# Tuning a helical minibinder against a DUF1254 protein

The target, a DUF1254 domain-containing protein from Hyphomicrobiales: MRTNMWNYTGDQKYIYADRKWWNPFVGGVYTFDPNGYLDYDAQAFFAAYATGVTPAMASKAVGVGSQYLCTHTDGEGIALDGAKTYKLTVPANVPAKDFWSFIVYDAGNRSMMATAQKFPAKSSYDAVVANEDGTIDLYIGPKAPDGQESNWIETDPSKGWTGIFRIYGPLEPFFDQSWKLNDLEALP

The 66-residue starting binder: GLEELKMMIGMQANELAELIYVFEKFKENKKDSENFDEKTKEFIEYIEQEFKQLIKLIKLYIKELQ

In silico complex, binder last:
């Protein structure tokens, strides 16, 4: 029995040469066709397991579907710990025609993180506060930093987690990587 | 197999829940926007696609039980 799908290793396709975000759609295409792509794979099923897969989300067409950036570590490669506080600095001008979101999943049971917050997520349609330069600092941890409650995703301090950043209607700067998502940064 | 399909069904349900959550935030925070009706239509189309995918996975799961 596989013990932890959120700590998937070996077959991950990292999106950037110098970041910890990986792509659950190896080769950019995945379908649930009994005669097509099921056979390619334990690897694609394993990667897609974390996110759920639709034909629109497997598309690489500009402005169509969604793209996933998944990670189970901070930028140092250390597993994400619900007892720690992390910062995700989302660069300005996220290349999303529709919207973006960041969701926190429980690494052990593969469900959205269960906390007092209604959903363990923040999106471009939430009332998040942007910095003067247009970047957005999201905080993930068991407590909100002072004054950062609007940009905070609560974690259960007893649990590890996996993060999924989603871009709906992905635009060219995502594909040509002129826009790059920063790694998660563990805070003291 | 059956275990993979069960996991995929669960994750598809989570994705649908996320879309509904984001749609609620869009309605709360963008109700007066010029493109509200157009974006609402787009959200409904996304949600419909996710429902269709969930049904497809459930059908595959049932077929695998037989």
């Amino acid at each position: 029995m596989r013990t932890n799908m959120w700590n998937y290793t070996g077959d991950q396709k990292y999106i950037y040469a110098d970041r910890k975000w990986w792509n659950p759609f190896v080769g950019g295409v995945y379908t649930f066709d009994p005669n097509g792509y099921l056979d390619y794979d334990a690897q694609a099923f394993f990667a897609a397991y974390a996110t759920g897969v639709t034909p629109a989300m497997a598309s690489k067409a500009v402005g169509v579907g969604s793209q996933y950036l998944c990670t189970h570590t901070d930028g140092e490669g250390i597993a994400l710990d619900g007892a720690k506080t992390y910062k995700l600095t989302v660069p300005a001008n996220v290349p999303a025609k529709d919207f973006w979101s960041f969701i926190v999943y429980d690494a052990g049971n593969r469900s959205m993180m269960a906390t007092a917050q209604k959903f363990p997520a923040k999106s471009s349609y939430d009332a998040v506060v942007a910095n003067e330069d247009g970047t957005i600092d999201l905080y993930i941890g068991p407590k909100a930093p002072d004054g950062q409650e609007s940009n905070w995703i609560e974690t259960d301090p007893s649990k590890g987690w996996t993060g999924i950043f989603r871009i709906y209607g992905p635009l060219e700067p995502f594909f040509d990587q002129s826009w790059k998502l920063n790694d998660l940064e563990a805070l003291p | 197999g059956l275990e993979e399909l069960k996991m995929m069904i669960g994750m598809q349900a989570n994705e649908l829940a996320e879309l509904i959550y984001v749609f609620e935030k869009f309605k709360e925070n963008k109700k007066d926007s010029e493109n509200f009706d157009e974006k609402t239509k787009e959200f409904i189309e996304y949600i419909e696609q996710e429902f269709k995918q969930l049904i497809k996975l459930i059908k595959l799961y049932i077929k695998e039980l037989q």

The binder's first helix lies across target strands bearing Tyr68, Phe99, Ser101 and Arg166, and reaches a loop carrying Phe119, Tyr125 and Asp126. Its second helix touches the target around Asp98 and Thr54. All complexes here are modelled, so every binding outcome is a prediction rather than a measurement.

Each design modifies the incumbent, the best binder so far. Residues belong to the binder unless marked as the target's.

Design 1. The p.Met8Ile + p.Tyr21Glu + p.Gln49Ser variant is predicted to bind far worse, with no reliable pose. In the starting binder, Met8 touches target Phe45, Gln49 has no lasting contact, and Tyr21 rests on target Phe119 while hydrogen bonding to the target's Asp126 and Ala121 backbone. Glutamate would replace that ring with a charge likely to repel the aspartate.

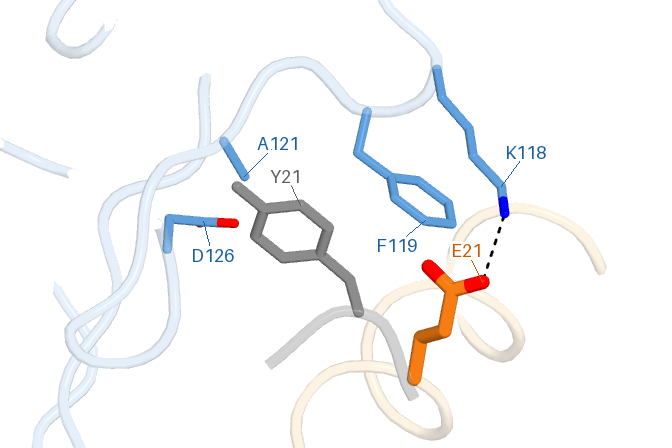
The p.Tyr21Glu change near target Phe119, Ala121 and Asp126, with the old side chain gray, the new one orange and target residues blue. Here and below, any dashes link polar atoms that lie close in one sampled model; the text goes by what most predictions agree on, which may be fewer bonds.

Design 2. When introduced together, p.Glu4Ile + p.Tyr46Met improve predicted binding. Ile4 gives the first helix a new hydrophobic contact with target Phe45. On the second helix, Met46 keeps touching target Tyr168 but gives up the tyrosine's hydrogen bonds to the target's Asp98 and Gly65 backbone, so those bonds appear dispensable. The pose shifts, and neither change can take sole credit. Both carry forward in the new incumbent.

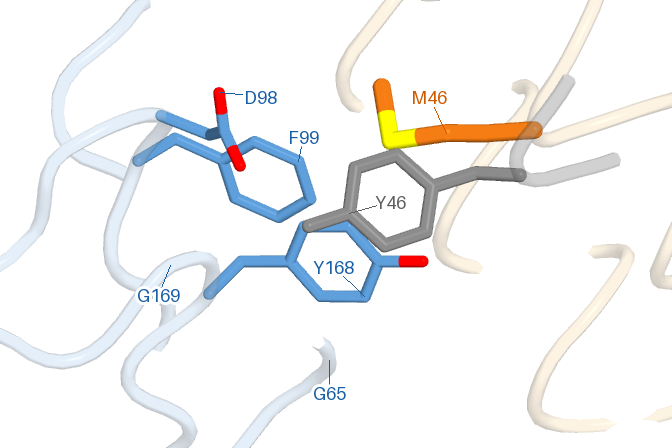
The p.Tyr46Met change near target Gly65, Asp98 and Tyr168.

Design 3. Carrying p.Glu15Met + p.Tyr21Arg + p.Gln53Tyr, the binder is expected to be much weaker than the incumbent, and its placement is uncertain. Methionine cannot reproduce Glu15's hydrogen bond to target Tyr68, and arginine lacks Tyr21's aromatic ring. Gln53 only grazes target Val53, so it has less to lose.

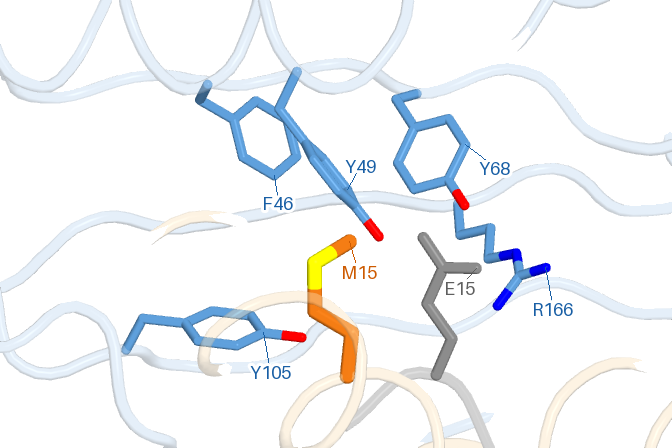
The p.Glu15Met change near target Tyr68 and Arg166, overlaid on the incumbent's pose.

Design 4. The p.Gln12Glu + p.Asn14Lys + p.Leu19Gln variant binds far worse in the prediction, and no dependable complex emerges. Gln12 is peripheral, but Asn14 sits against target Tyr105 and Met112, and Leu19 against target Phe99. A long charged side chain and a polar amide may suit those largely nonpolar neighbors poorly.

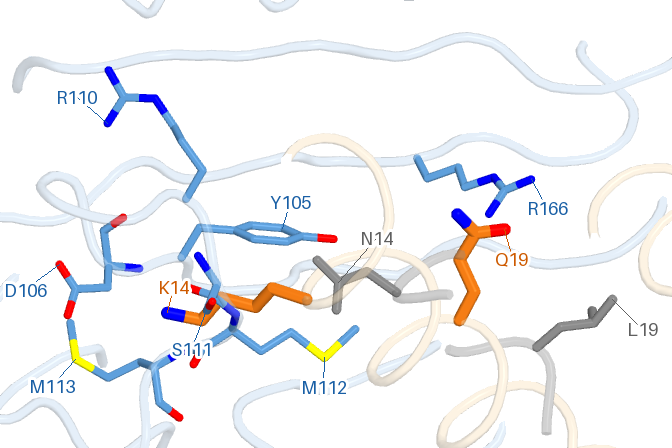
The p.Asn14Lys + p.Leu19Gln changes with target Tyr105, Arg110 and Met112, overlaid on the incumbent's pose.

Design 5. In this binder, p.Lys25Ala + p.Phe26Tyr + p.Gln53Asn impair predicted binding. Positions 25 and 26 still touch target Tyr125, and Asn53 settles against target Val53, but alanine cannot reach target Asp126 as lysine does. Losing a positive charge beside that acid may contribute, though contacts elsewhere are also both gained and lost.

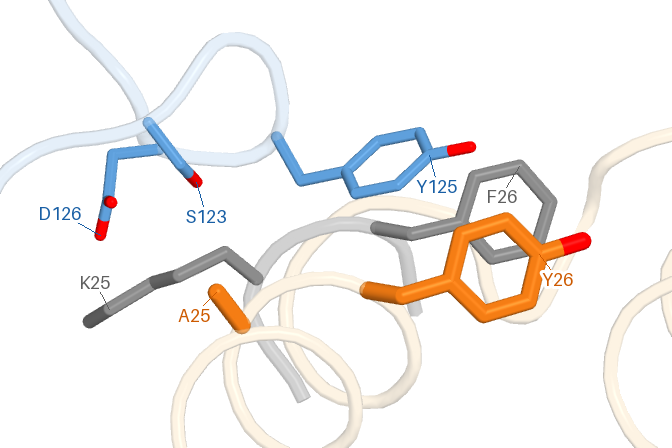
The p.Lys25Ala + p.Phe26Tyr changes beside target Tyr125 and Asp126.

Design 6. With p.Glu15Tyr + p.Glu18Arg + p.Lys25Asn, the binder is probably far weaker, and the model cannot place it with confidence. Glu18 normally hydrogen bonds to target Ser101 and forms a salt bridge with target Arg166, which an arginine would tend to repel. The other changes disturb contacts with target Tyr68 and Asp126.

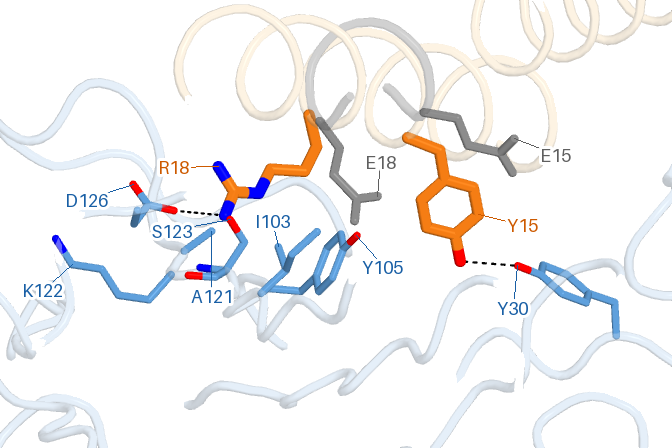
The p.Glu18Arg + p.Glu15Tyr changes with target Ile103, Tyr105 and Asp126.

Design 7. The p.Met8Phe + p.Gln12Met + p.Glu18Leu variant is computed to bind far worse, without a convincing pose. Leucine might suit target Ile103, which Glu18 touches, but it offers nothing polar to target Ser101 or Arg166. Phe8 also puts a rigid ring where flexible methionine meets target Tyr49 and Val53.

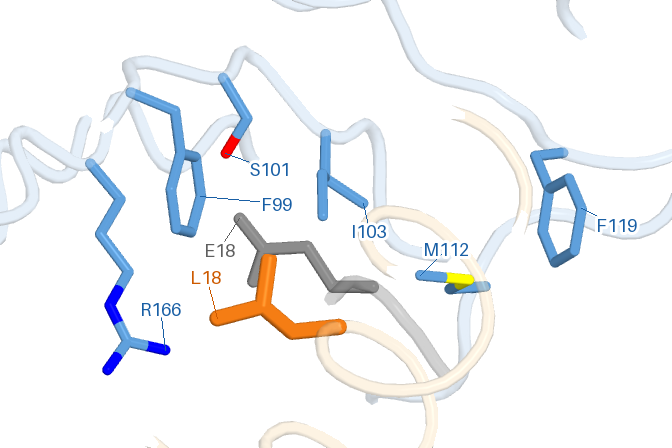
The p.Glu18Leu change among target Ser101, Ile103 and Arg166.

Design 8. Introducing p.Met7Ile + p.Tyr21Phe + p.Phe43Tyr severely impairs modelled binding. Phe21 still lies on target Phe119 and Ala121, but without a hydroxyl it loses the hydrogen bonds to the target's Asp126 and backbone. Position 7 trades target Phe45 for a glancing contact with target Arg110, while Tyr43 gains a hydrogen bond to target Tyr125. The missing hydroxyl is a plausible cause, though it is not tested alone.

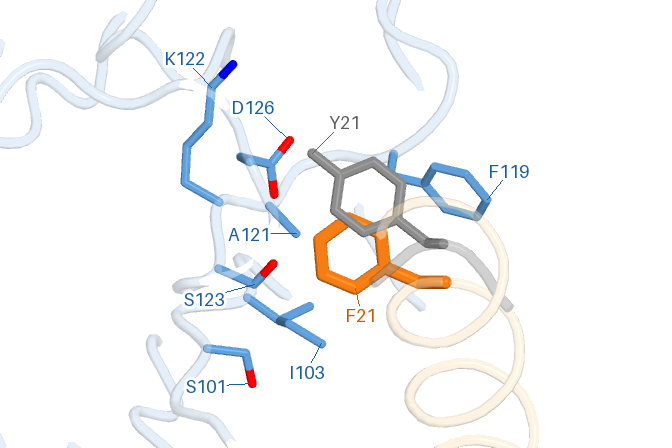
The p.Tyr21Phe change near target Phe119, Ala121 and Asp126.

Design 9. Carrying p.Gln12Phe + p.Glu15Asp + p.Lys25Arg, the binder is predicted to be much weaker and has no trustworthy pose. Positions 15 and 25 keep their charges, but aspartate may be too short to reach target Tyr68. Phe12 adds bulk where glutamine just brushes target Tyr49.

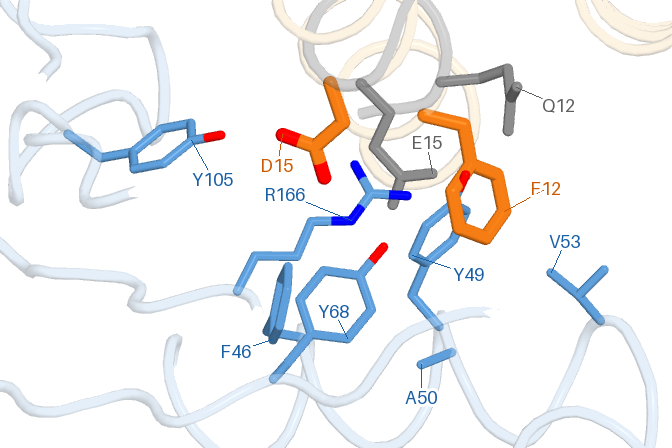
The p.Glu15Asp + p.Gln12Phe changes near target Tyr49 and Tyr68, overlaid on the incumbent's pose.

Design 10. The p.Met7Gly + p.Glu18Asp + p.Leu60Ala variant is predicted to bind better. Asp18 keeps the glutamate's links to target Ser101, Ile103 and Arg166 and adds a hydrogen bond to target Tyr168. Gly7 gives up target Phe45, and position 60 has no lasting target contact either way. The pose shifts, bringing Met8 onto target Pro55, Met11 onto target Tyr68 and Glu15 onto target Met57. Smaller side chains may let the helix seat differently, but their effects cannot be separated. All three carry forward in the new incumbent.

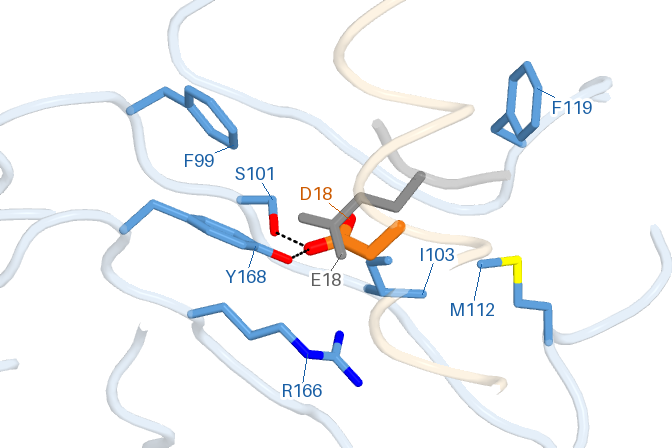
The p.Glu18Asp change among target Ser101, Arg166 and Tyr168.

Design 11. When introduced here, p.Glu3His + p.Met11Phe + p.Lys30His sharply reduce predicted binding, leaving the pose unresolved. Met11 nestles among target Phe25, Met57 and Tyr68, where a rigid ring may not fit. Glu3 has no regular target partner, while Lys30, in the binder's loop, leans on target Tyr125.

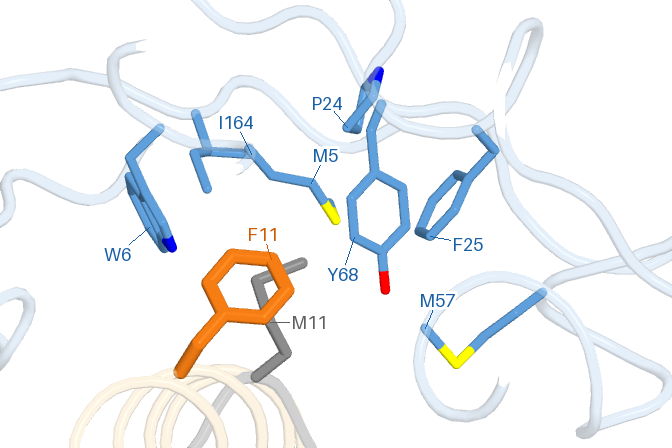
The p.Met11Phe change among target Phe25, Met57 and Tyr68.

Design 12. With p.Met8Ile + p.Lys30Arg, the binder is expected to be far weaker, and no reliable complex forms. Both changes look conservative, but isoleucine branches near the backbone and may not follow Met8's path to target Ala48 and Pro55. Arginine also puts a broader head group beside target Tyr125.

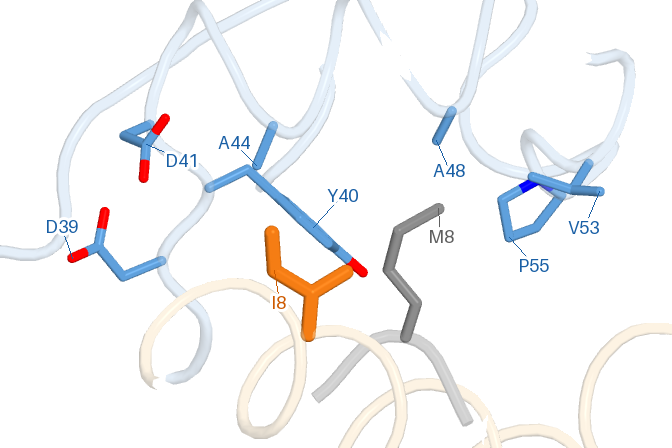
The p.Met8Ile change near target Ala48 and Pro55, overlaid on the incumbent's pose.

Design 13. The p.Met8Ala + p.Met11Phe + p.Lys30His variant binds far worse in the model, again without a settled pose. Alanine removes most of the side chain that meets target Ala48 and Pro55. The other two changes recur from design 11, which casts suspicion on them without distinguishing between them.

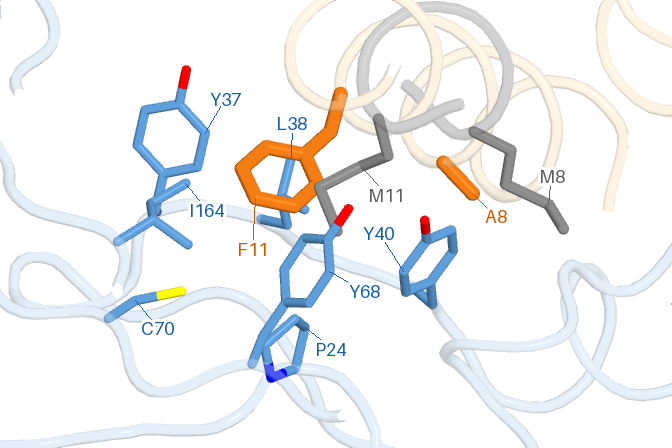
The p.Met11Phe + p.Met8Ala changes with target Pro24, Tyr40 and Tyr68, overlaid on the incumbent's pose.

Design 14. Introducing p.Glu24Asp + p.Lys25Arg + p.Lys39Gln impairs predicted binding. Asp24 preserves the salt bridge to target Lys118, and position 39 remains marginal. Arg25 keeps lysine's contacts with target Tyr125 and Asp126 but brings its positive charge close to target Lys118, a possible source of repulsion.

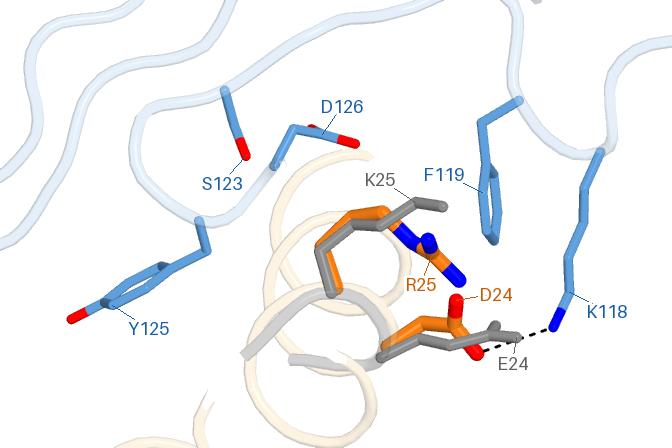
The p.Lys25Arg + p.Glu24Asp changes near target Lys118, Tyr125 and Asp126.

Design 15. Carrying p.Lys25Phe + p.Asn29Gly + p.Lys30Leu, the binder is probably much weaker, with no credible placement. All three original residues meet target Tyr125, Asn29 through a hydrogen bond to its backbone. The changes strip out their polar groups, and glycine may also loosen the end of the helix.

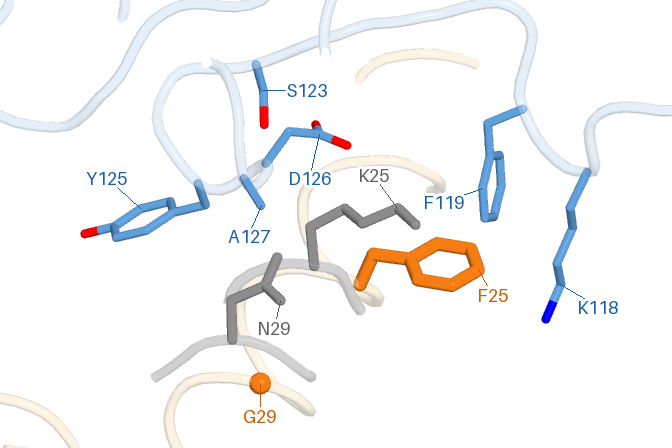
The p.Lys25Phe + p.Asn29Gly changes near target Tyr125 and Asp126, overlaid on the incumbent's pose.

Design 16. The p.Gly1Ser + p.Tyr21Trp + p.Val22Ile variant is predicted to bind far worse. Trp21 touches target Lys118 and Phe119 but loses the tyrosine's hydrogen bonds to the target's Asp126 and the backbone from Ala121 to Ser123. Ile22 adds contact with target Ser101, and Ser1 has no steady partner. The pose shifts and Ile4, Met8 and Glu15 each lose a contact, perhaps because the added bulk displaces the helix.

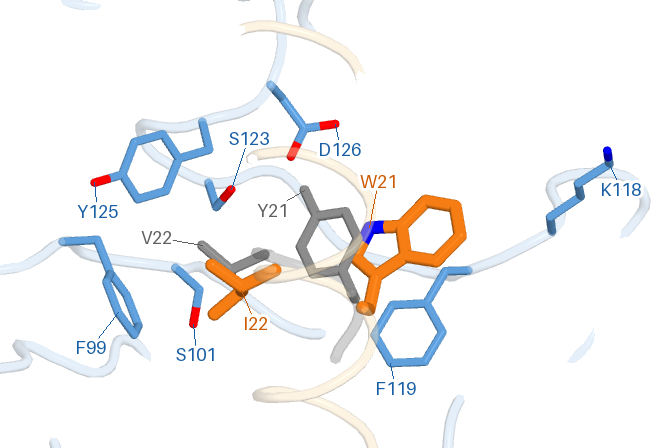
The p.Tyr21Trp + p.Val22Ile changes with target Phe99, Phe119 and Asp126.

Design 17. In this binder, p.Asn14Leu + p.Lys25Met + p.Gln53Glu weaken computed binding. Leu14 keeps target Tyr105 and adds target Trp6. Met25 adds target Phe119 but leaves no positive charge at this position beside target Asp126. Glu53 loses glutamine's hydrogen bonds to the backbone of target Val53 and Thr54, as might be expected when a carboxylate replaces an amide that can donate them.

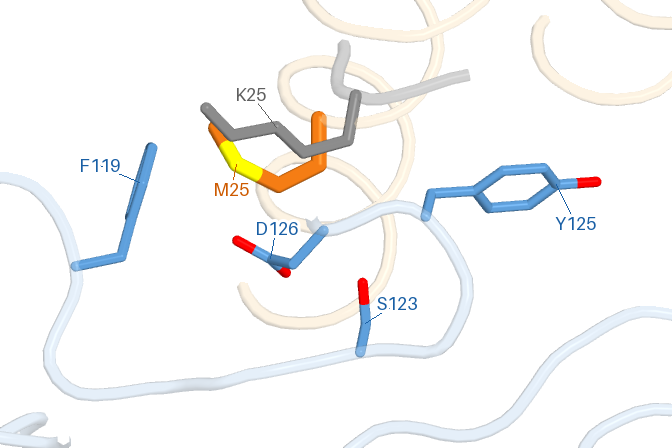
The p.Lys25Met change near target Phe119, Tyr125 and Asp126.

Design 18. With just p.Asn14Leu + p.Lys25Met, the binder is still predicted to be weaker than the incumbent, so the previous decline does not require the change at position 53. Leu14 touches target Tyr105 and Met25 again adds target Phe119, but Met8 loses target Pro55 and Asp18 packs less against target Arg166. Extra hydrophobicity here seems not to repay the disturbance elsewhere.

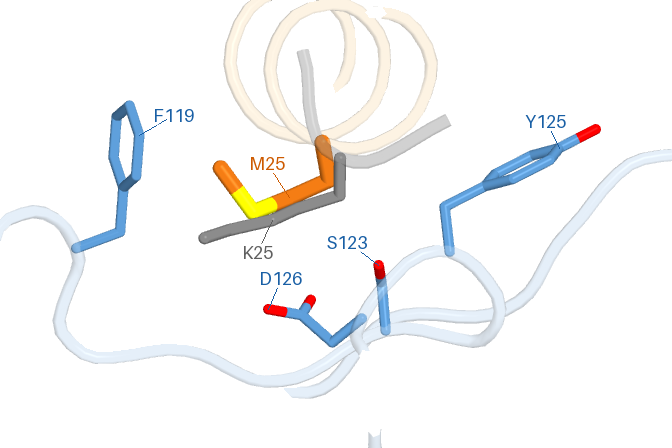
The p.Lys25Met change with target Phe119, Ser123, Tyr125 and Asp126.

The best binder overall is design 10, which carries p.Glu4Ile + p.Met7Gly + p.Glu18Asp + p.Tyr46Met + p.Leu60Ala. It is predicted to bind far better than the start, with a confidently modelled interface.

Its sequence: GLEILKGMIGMQANELADLIYVFEKFKENKKDSENFDEKTKEFIEMIEQEFKQLIKLIKAYIKELQ

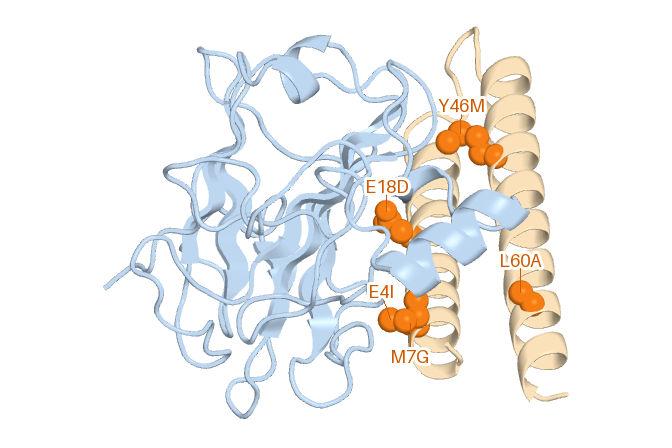
The final complex, with the target pale blue, the binder pale orange and side chains that differ from the start as orange spheres.

What does this target want? Since changes always come in groups, preferences at single positions are inferences. The predictions favor a polar core on the first helix: an acid at 18, aspartate in the best design, for target Ser101, Arg166 and Tyr168; glutamate at 15 for target Ser66 and Tyr68; and tyrosine at 21, with its ring on target Phe119 and its hydroxyl available to target Asp126 and the nearby backbone.

Around that core, they favor hydrophobic side chains of the right shape. Ile4, Met8 and Met11 cover the target from Ala44 to Tyr68, while Leu19, Val22, Phe43 and Met46 surround target Phe99. Lys25, Phe26, Asn29 and Lys30 gather around target Tyr125, Glu24 pairs with target Lys118, and Gln53 bonds to the target's backbone. Positions 7 and 60 can be small.

The predictions argue against removing the acid at 18, replacing Glu15, Tyr21 or either methionine at 8 and 11, and trading the polar residues at 14 and 25 for greasy ones. Even conservative swaps deserve caution, since reach and shape appear to matter here alongside charge.